# Substitutions at the interface between a nanobody and SsgA

## The starting complex

The starting design was a 124-residue nanobody (VHH) modelled against SsgA, a sporulation and cell division protein from Streptomyces. Every structure and binding outcome described here came from computation, not from experiment.

Target sequence: MREPDSCTQVAYRMLVRLVVAEGVDRPVLLDLSYDSADPYAVSLTFHMCTDTTVRWVVGRELLLDGLEKLTGVGDVQVWPCRDPAADKVHIALCPCPKQEAVVVTAPAQTLGAFLRRTLAVVPTGSEDRHLDMDGAVHQLLSGPGESLR

Starting nanobody sequence: QVQLVESGGGLVQAGGSLTLSCVASGRTGKIKIMGWFRQAPGKEREFVAAINSKDGSTNYADSVKGRFTISRDDAKNTVYLQMNSLKPEETAVYYCAAATIPAFLSREEFYHYWGQGTQVTVSS

The two are predicted to dock like this:
């Protein structure tokens, strides 16, 4: 093979609800991106205005597990809405202990679809094959992991 | 893996006082916020009060400010809601709730654990 991508990207854009404080809630655009060269991580980029963005890097497994149950400790927590018919998942982002948390409410099926696409590129349990040997240097070179030679 | 049990509900005259208790058990070390919600017959559940377990800060719904007080006893993993000057419209089932988010929130969708509720009835 081959034409197989050793560095395949998955990208999706969706509208989400950003809850920033008591009674404050607004729609924002969220870019989700995944690169097989960084197979454990998903980038969440929030577009607050035309030239202002906020980026978080979150574990793929945390997002996968968070679609099913309350998951995470520390500055990122993910959990599904109690009503499964509501098609909602909540992501809490806590950048500083003295600030109120920011909560994003996203469509659960759409986030799930994005994650399933990432699993088609790098299945669960295969992530290390994309970080083989010299780690960060290998990722920068974008070489296949344990490709057969 | 967290259980919340409310107590202290009952019948009280308008203008009277009542104290609700909520005991948390299980993996309570992850709880950052404890709060109270209430649901009157035929109405949606609404926020009453919450307390941040880290710094002790509180938030109250406007309708109860000055009359209700939320407090916490960390040794007992218990949160109290002292309700003074009760009005008949405060008749409701009162629910204890807990969140693992390290910030103060009044929205019920951010609370991960819920008790079964305790009835408060305020007679005229």
């Amino acid at each position: 093979m081959r034409e197989p991508d050793s560095c395949t990207q998955v990208a999706y854009r969706m509208l989400v609800r950003l809850v920033v404080a008591e009674g404050v809630d607004r729609p924002v655009l969220l870019d989700l991106s995944y690169d097989s060269a960084d197979p454990y991580a998903v980038s969440l980029t929030f577009h607050m205005c035309t030239d202002t963005t906020v980026r978080w890097v979150v574990g793929r497994e945390l997002l996968l597990d968070g679609l099913e149950k309350l998951t995470g400790v520390g500055d990122v927590q993910v959990w599904p809405c109690r009503d499964p018919a509501a098609d909602k998942v909540h992501i809490a982002l806590c950048p500083c202990p003295k600030q109120e948390a920011v909560v994003v409410t996203a469509p659960a099926q759409t986030l799930g679809a994005f994650l399933r696409r990432t699993l088609a590129v790098v299945p669960t349990g295969s992530e290390d094959r994309h970080l083989d040997m010299d780690g960060a240097v290998h990722q920068l070179l974008s070489g296949p992991g344990e490709s057969l030679r | 893996q967290v259980q919340l049990v409310e107590s202290g509900g009952g019948l009280v005259q308008a203008g009277g006082s009542l104290t609700l208790s909520c005991v948390a058990s299980g993996r309570t070390g992850k709880i950052k916020i404890m709060g109270w919600f209430r649901q009157a017959p035929g109405k949606e559940r609404e926020f009453v009060a919450a307390i941040n377990s880290k710094d002790g800060s509180t938030n109250y719904a406007d309708s109860v400010k000055g009359r209700f007080t939320i407090s916490r006893d960390d040794a007992k993993n218990t949160v109290y809601l002292q309700m003074n000057s009760l009005k008949p419209e405060e008749t409701a089932v009162y629910y204890c709730a807990a969140a693992t988010i390290p910030a103060f929130l009044s929205r019920e969708e951010f609370y991960h654990y819920w008790g079964q509720g305790t009835q408060v009835t305020v007679s005229s």

Residues are numbered sequentially along each chain, not by an antibody scheme, and SsgA residues are marked "target".

The nanobody engaged SsgA mainly through CDR3. I101, F110, H112 and Y113 covered a largely hydrophobic surface formed by target V19, L70, W79, A92 and V103. T100 hydrogen-bonded to target Q77, the backbone of E109 to target W79, and both S106 and CDR2 residue N59 to target E22. R107 and E108 formed salt bridges with target D25 and R82, respectively. Framework residues W114 and R45 also lay beside target R82, the latter bringing two positive charges together.

Each candidate was built from and compared with the parent, meaning the best design up to that point.

## CDR3 and the loop around target E22

Candidate 1 carried F104D/S106E/R107S. In the parent, F104 rested against target E22, S106 hydrogen-bonded to it, and R107 touched target V19 and paired with target D25. Predicted binding was reduced, and no reliable pose emerged. Adding two carboxylates and removing an arginine probably suited this acidic patch poorly.

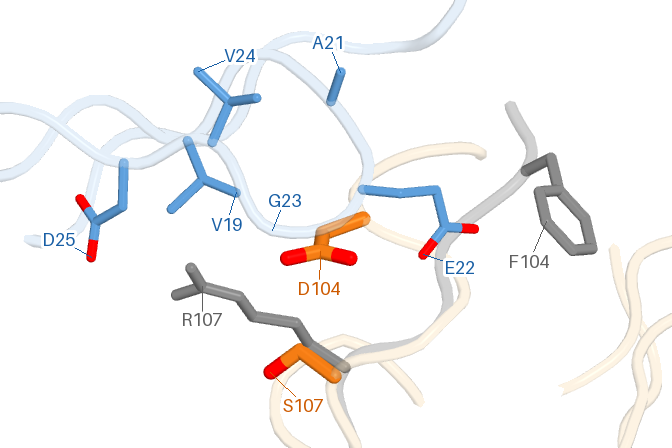
F104D and R107S laid onto the parent's pose near target V19, E22 and D25, with old side chains in gray, new ones in orange and target residues in blue. Here and below, any dashes link polar atoms that lie close in one sampled model; the text goes by what most predictions agree on, which may be fewer bonds.

T100D/F104Y, in candidate 2, replaced the threonine bonded to target Q77 and the phenylalanine against target E22. Computed binding went down. The complex could not be modelled with confidence, leaving it unclear whether the new charge or the added hydroxyl was responsible.

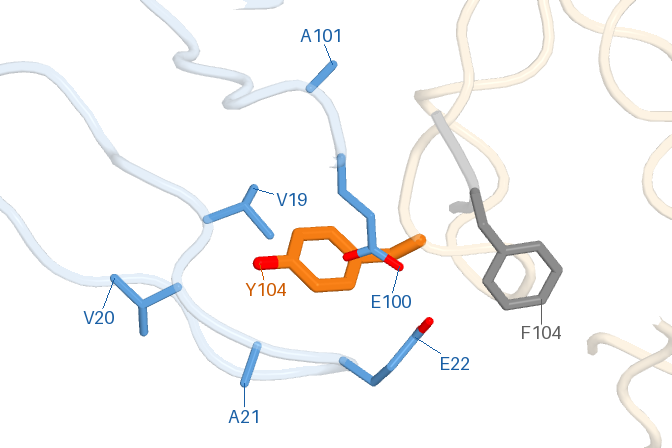
F104Y near target V19, A21, E22 and E100.

Candidate 3 had only S106G, at the serine that bonded to target E22 through both side chain and backbone. Predicted binding was improved, and this candidate became the parent. G106 merely grazed target E22, while L105 gained contact with target V19. Glycine's flexibility may have let the loop settle in a way that outweighed the lost hydrogen bonds.

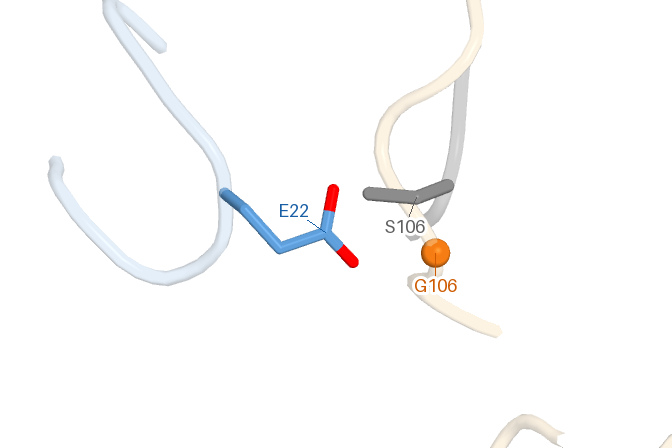
S106G beside target E22.

In candidate 4, F104V shortened a side chain that now only brushed target E100. The candidate was expected to be a much weaker binder, and its placement was uncertain. So light a contact did not explain the loss, and the ring may instead have supported the loop's shape in this parent.

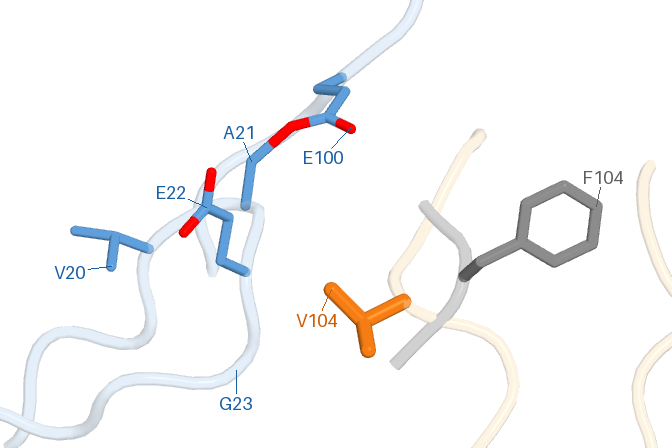
F104V near target V20, A21, E22 and E100.

## CDR3 along target A101 and the hydrophobic surface

Candidate 5 combined P102G/F110I/Y113T. P102 had lain against target A101 and shared a backbone hydrogen bond with it, F110 had covered target V19 and V103, and Y113 had skimmed target L70. Predicted binding was weaker, with no dependable model of the complex. Losing a rigid proline and two aromatic rings at once may have loosened the loop.

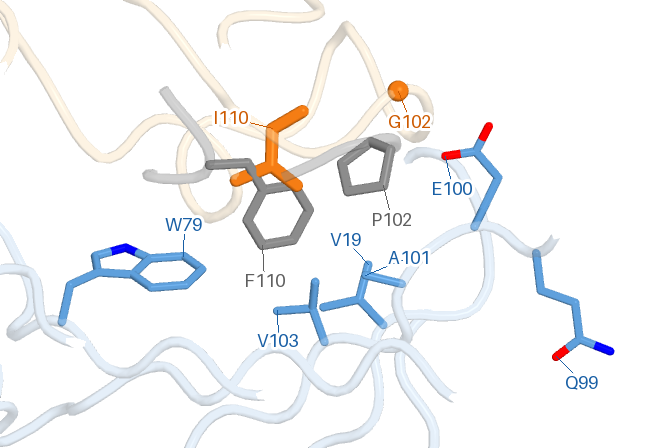
P102G and F110I near target V19, W79, A101 and V103.

G29D/P102I, in candidate 6, altered a CDR1 glycine with no lasting target contact and the proline at target A101. Predicted binding was essentially unchanged, so the parent was retained. D29 made no stable contact, while I102 kept the backbone bond and reached target E100. F104 gained target V19, V20 and A21 as L105 lost target V19, an exchange that may have evened out.

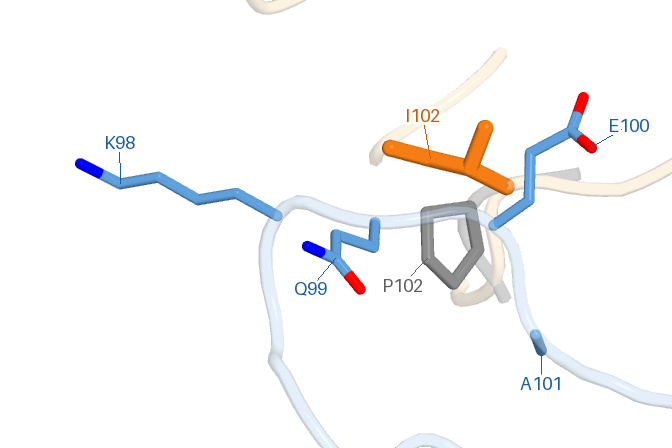
P102I beside target K98, Q99, E100 and A101.

Candidate 7 introduced A103F/H112I. A103 had lightly touched target E100 and A101, and H112 had lain on target L70 and W79. Computed binding fell sharply, and no trustworthy pose was found. Phenylalanine may have been too bulky, or isoleucine a poor replacement for the flat histidine ring.

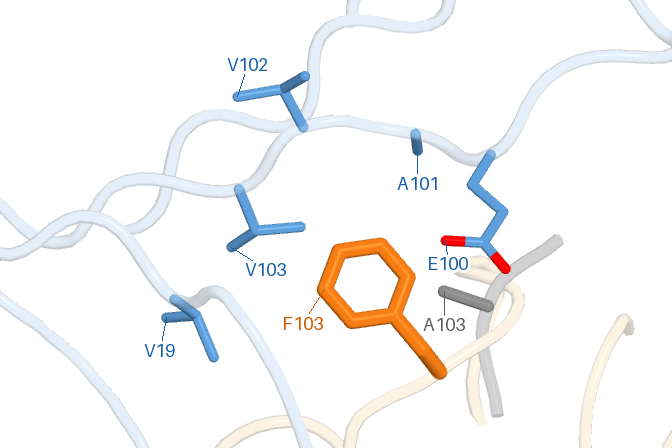
A103F near target V19, E100, A101 and V103.

With G106S/Y111T, candidate 8 restored the serine beside target E22 and replaced a tyrosine that had no persistent contact in this parent. Predicted binding was much weaker, and the arrangement was unresolved. Reversing the earlier glycine substitution probably contributed, although the effect of Y111T was not separated.

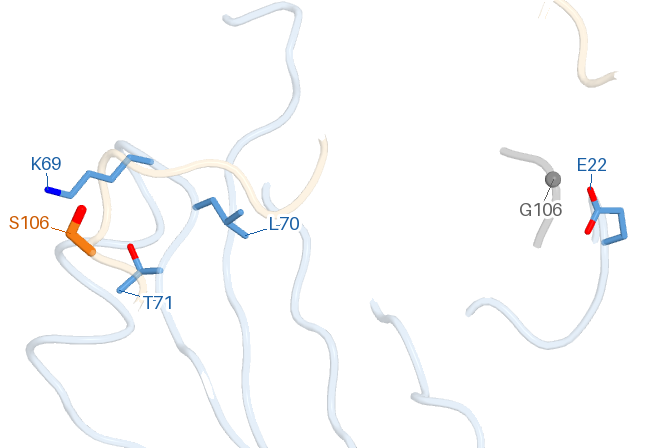
G106S laid onto the parent's pose, with target E22, K69, L70 and T71.

Candidate 9 paired P102I/L105A, changing the proline at target A101 and the leucine on target V19. It was expected to be a stronger binder and became the parent. I102 kept the backbone bond and stretched along target K98, Q99 and E100, while the backbone of A105 bonded to target E22. F104 gained target V19 and V20, and K32 in CDR1 bonded to the backbone of target P97. Since P102I had brought no gain alongside G29D, the smaller residue at 105 may have helped the loop take advantage of it.

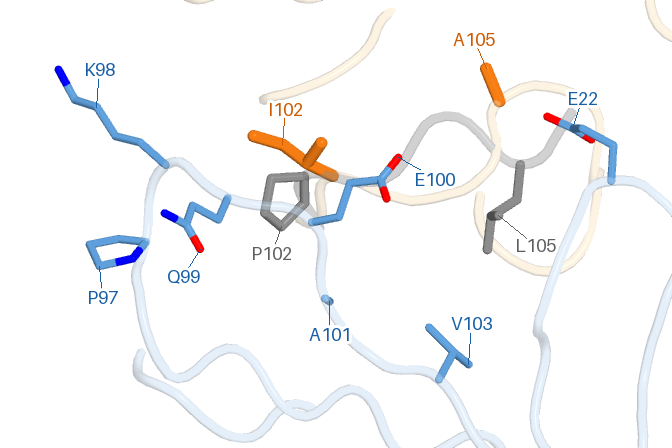
P102I and L105A with target E22, K98, Q99, E100 and A101.

## The surface around target Q77 and W79

In candidate 10, A99S/T100V changed an alanine with no regular target contact and the threonine hydrogen-bonded to target Q77. Computed binding went up, and both substitutions were carried forward. S99 made no lasting contact, whereas V100 nestled against target L70 and Q77. Valine resembles threonine in shape and plausibly suited the neighbouring leucine better, though it was not tested alone.

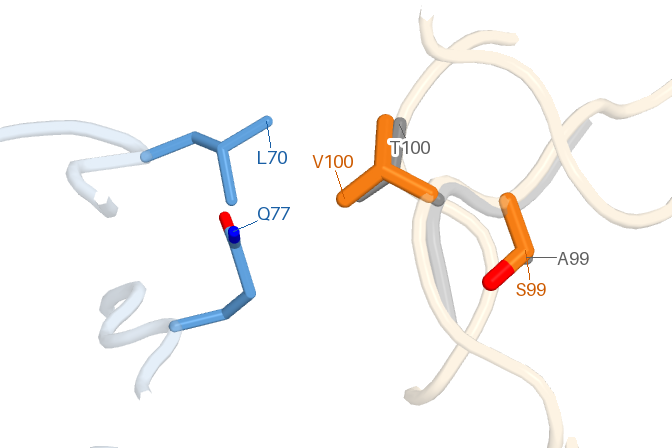
T100V and A99S with target L70 and Q77.

Candidate 11 made the single substitution F110L, where the ring had covered target V19 and V103. Predicted binding stayed about level, and the parent was kept. L110 leaned on target W79 instead, while I101 gained target A101 and I102 gained target Q99. An aliphatic side chain apparently served about as well as an aromatic one here.

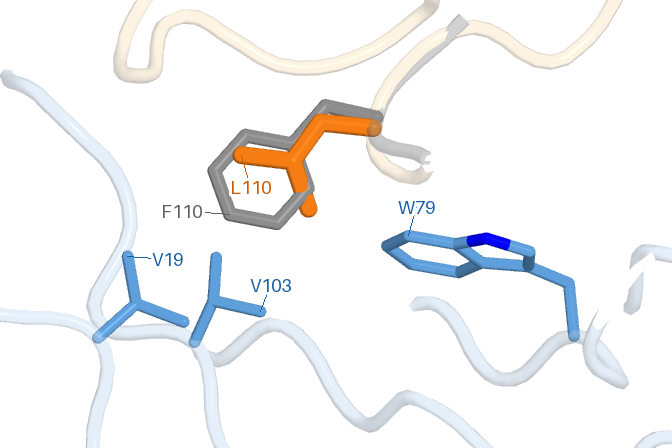
F110L among target V19, W79 and V103.

## Target V19 to E22 and peripheral nanobody positions

Candidate 12 carried K30I/F104V. K30, in CDR1, had no sustained contact, and F104 now spanned target V19, V20 and A21. Predicted binding was reduced. I30 also lacked a partner, and V104 shifted to target A21 and E22. Although I102 gained target Q99, lost coverage of the two target valines was a plausible cost.

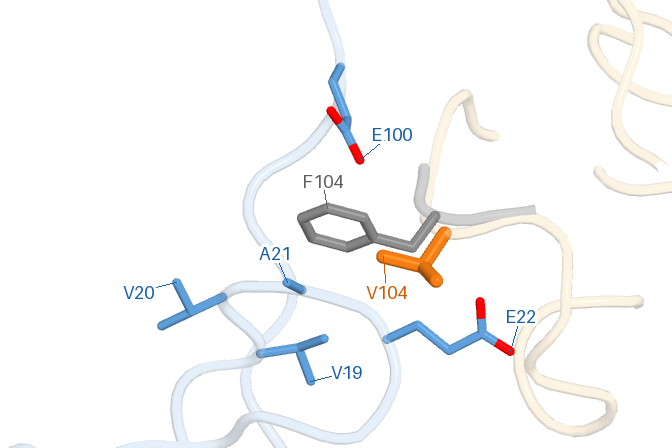
F104V near target V19, V20, A21 and E22.

F104W/E109Q/F110W made up candidate 13. F104 had covered target V19 to A21, F110 had covered target V19 and V103, and E109 had touched target H90 and bonded through its backbone to target W79. The result was expected to be a weaker binder. Q109 preserved its contacts and W110 added target W79 and H90, but W104 moved to target E22 and G23, and R107 lost a bond to the backbone of target A21. The larger rings may have displaced the loop.

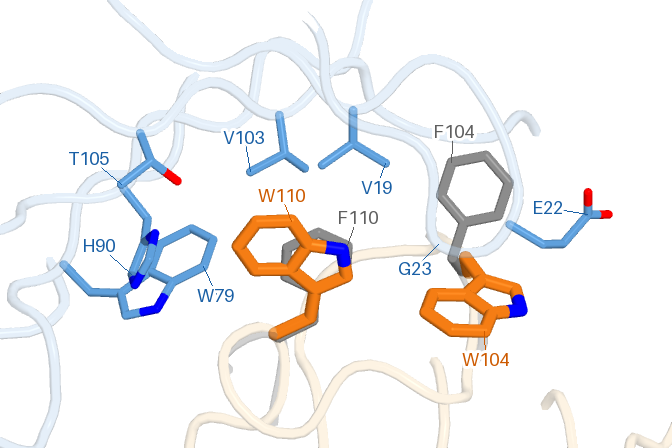
F110W and F104W with target V19, E22, G23, W79, H90 and V103.

Candidate 14 tested G29D alone, at a CDR1 position without a steady partner on the target. Computed binding hardly moved, and the substitution was not kept. D29 likewise stayed out of the interface, which probably accounted for the result.

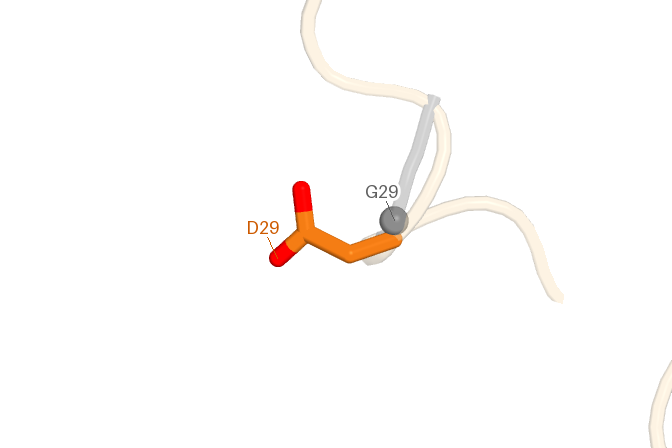
G29D, with no target residue close enough to be drawn.

In candidate 15, G29D/F104V changed that same glycine and the phenylalanine over target V19 to A21. Predicted binding was weaker. D29 again found no partner, and V104 touched target A21 and E22. Because G29D alone had been neutral, F104V was the likely cause in this parent.

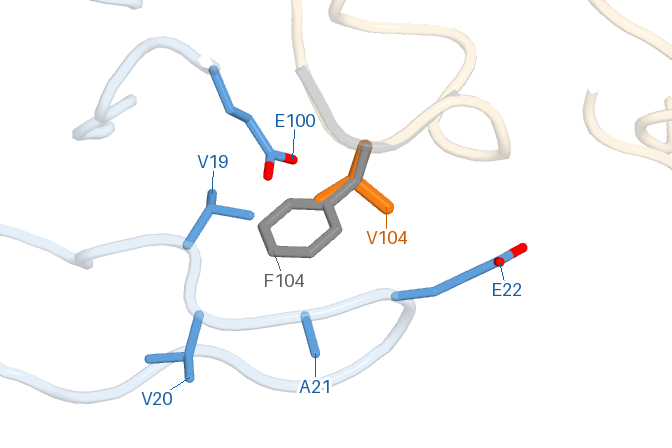
F104V beside target V19, V20, A21 and E22.

Candidate 16 combined K54T/F104V/F110L. K54, in CDR2, had no stable contact, while the two phenylalanines had covered target V19 to A21 and V103. Predicted binding was improved, making this the new parent. T54 stayed clear of the target, V104 met target A21 and E22, and L110 only skimmed target V19, W79 and V103. I101 gained target C94, I102 gained target Q99, and the backbone of Y111 bonded to target R82. Shrinking both rings together may have let CDR3 reseat, although a contribution from K54T could not be excluded.

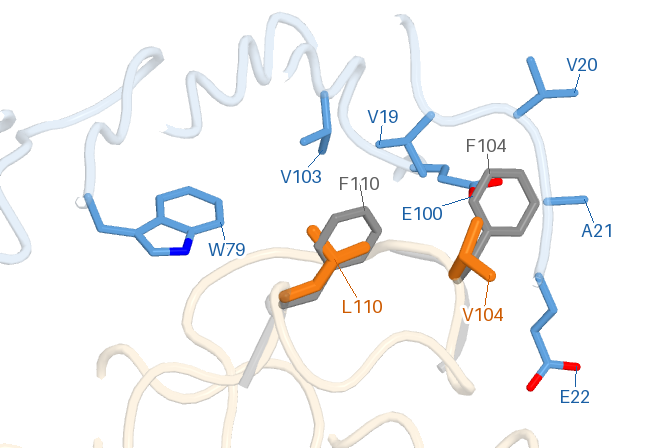
F104V and F110L with target V19, A21, E22, W79 and V103.

## The target K98 loop and L70

Candidate 17 introduced I102Q/H112Y. I102 had run along target K98 to E100 and bonded to the backbone of target A101, and H112 had rested on target L70 and W79. Computed binding dropped steeply. Y112 kept that packing and added hydrogen bonds to target L70 and R82, but Q102 retained only its backbone bond. K32, V100 and I101 lost contact with target P97, Q77 and C94, respectively, though L110 gained target V103. The new polar bonds apparently could not offset the lost packing, and neither substitution was isolated.

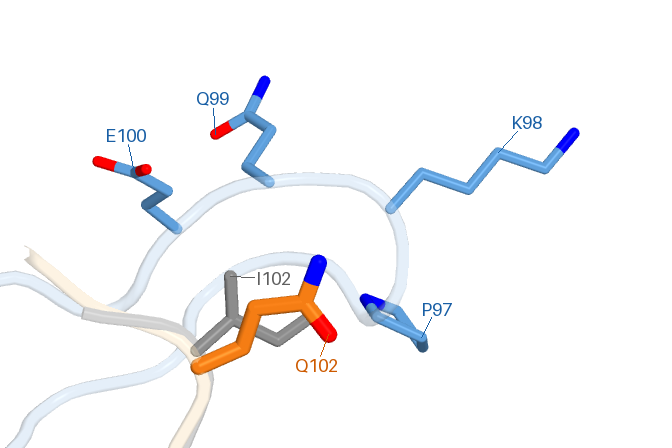
I102Q beside target P97, K98, Q99 and E100.

## The resulting interface

Candidate 16 was the best design overall, carrying K54T/A99S/T100V/P102I/F104V/L105A/G106S reversed to give G106, that is, S106G, together with F110L. Its interface was modelled with confidence, and its predicted binding was far stronger than that of the starting design.

Final nanobody sequence: QVQLVESGGGLVQAGGSLTLSCVASGRTGKIKIMGWFRQAPGKEREFVAAINSTDGSTNYADSVKGRFTISRDDAKNTVYLQMNSLKPEETAVYYCAASVIIAVAGREELYHYWGQGTQVTVSS

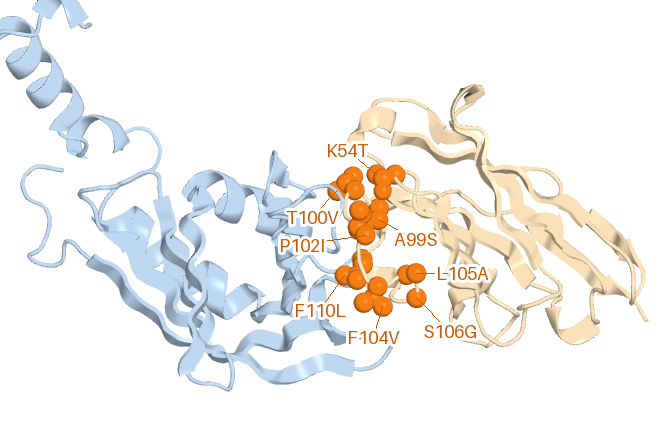
The whole final complex, with the target in pale blue, the nanobody in pale orange and side chains that differ from the start as orange spheres.

The predictions favored a CDR3 that laid medium-sized hydrophobic side chains across SsgA: V100 on target Q77, I101 on target Q77, W79, A92 and C94, and I102 along target K98 to E100. Small residues at 105 and 106 suited the turn near target E22. Positions 104 and 110 appeared to depend on context, since valine at 104 was part of a gain only when accompanied by F110L and K54T.

The best model also retained R107, paired with target D25 and bonded to the backbone of target A21 and V24, and H112 on target L70 and W79. Y113 and W114 packed against target L70 and R82. Hydrogen bonds involving the backbone tied K32, I102, E109 and Y111 to target P97, A101, W79 and R82, respectively.

The predictions disfavored candidates with added acids near target E22 or Q77, bulkier rings at 103 or 104, glycine or glutamine at 102, or a replacement for H112. Most of these changes came in combination, so they were cautions rather than individually established rules.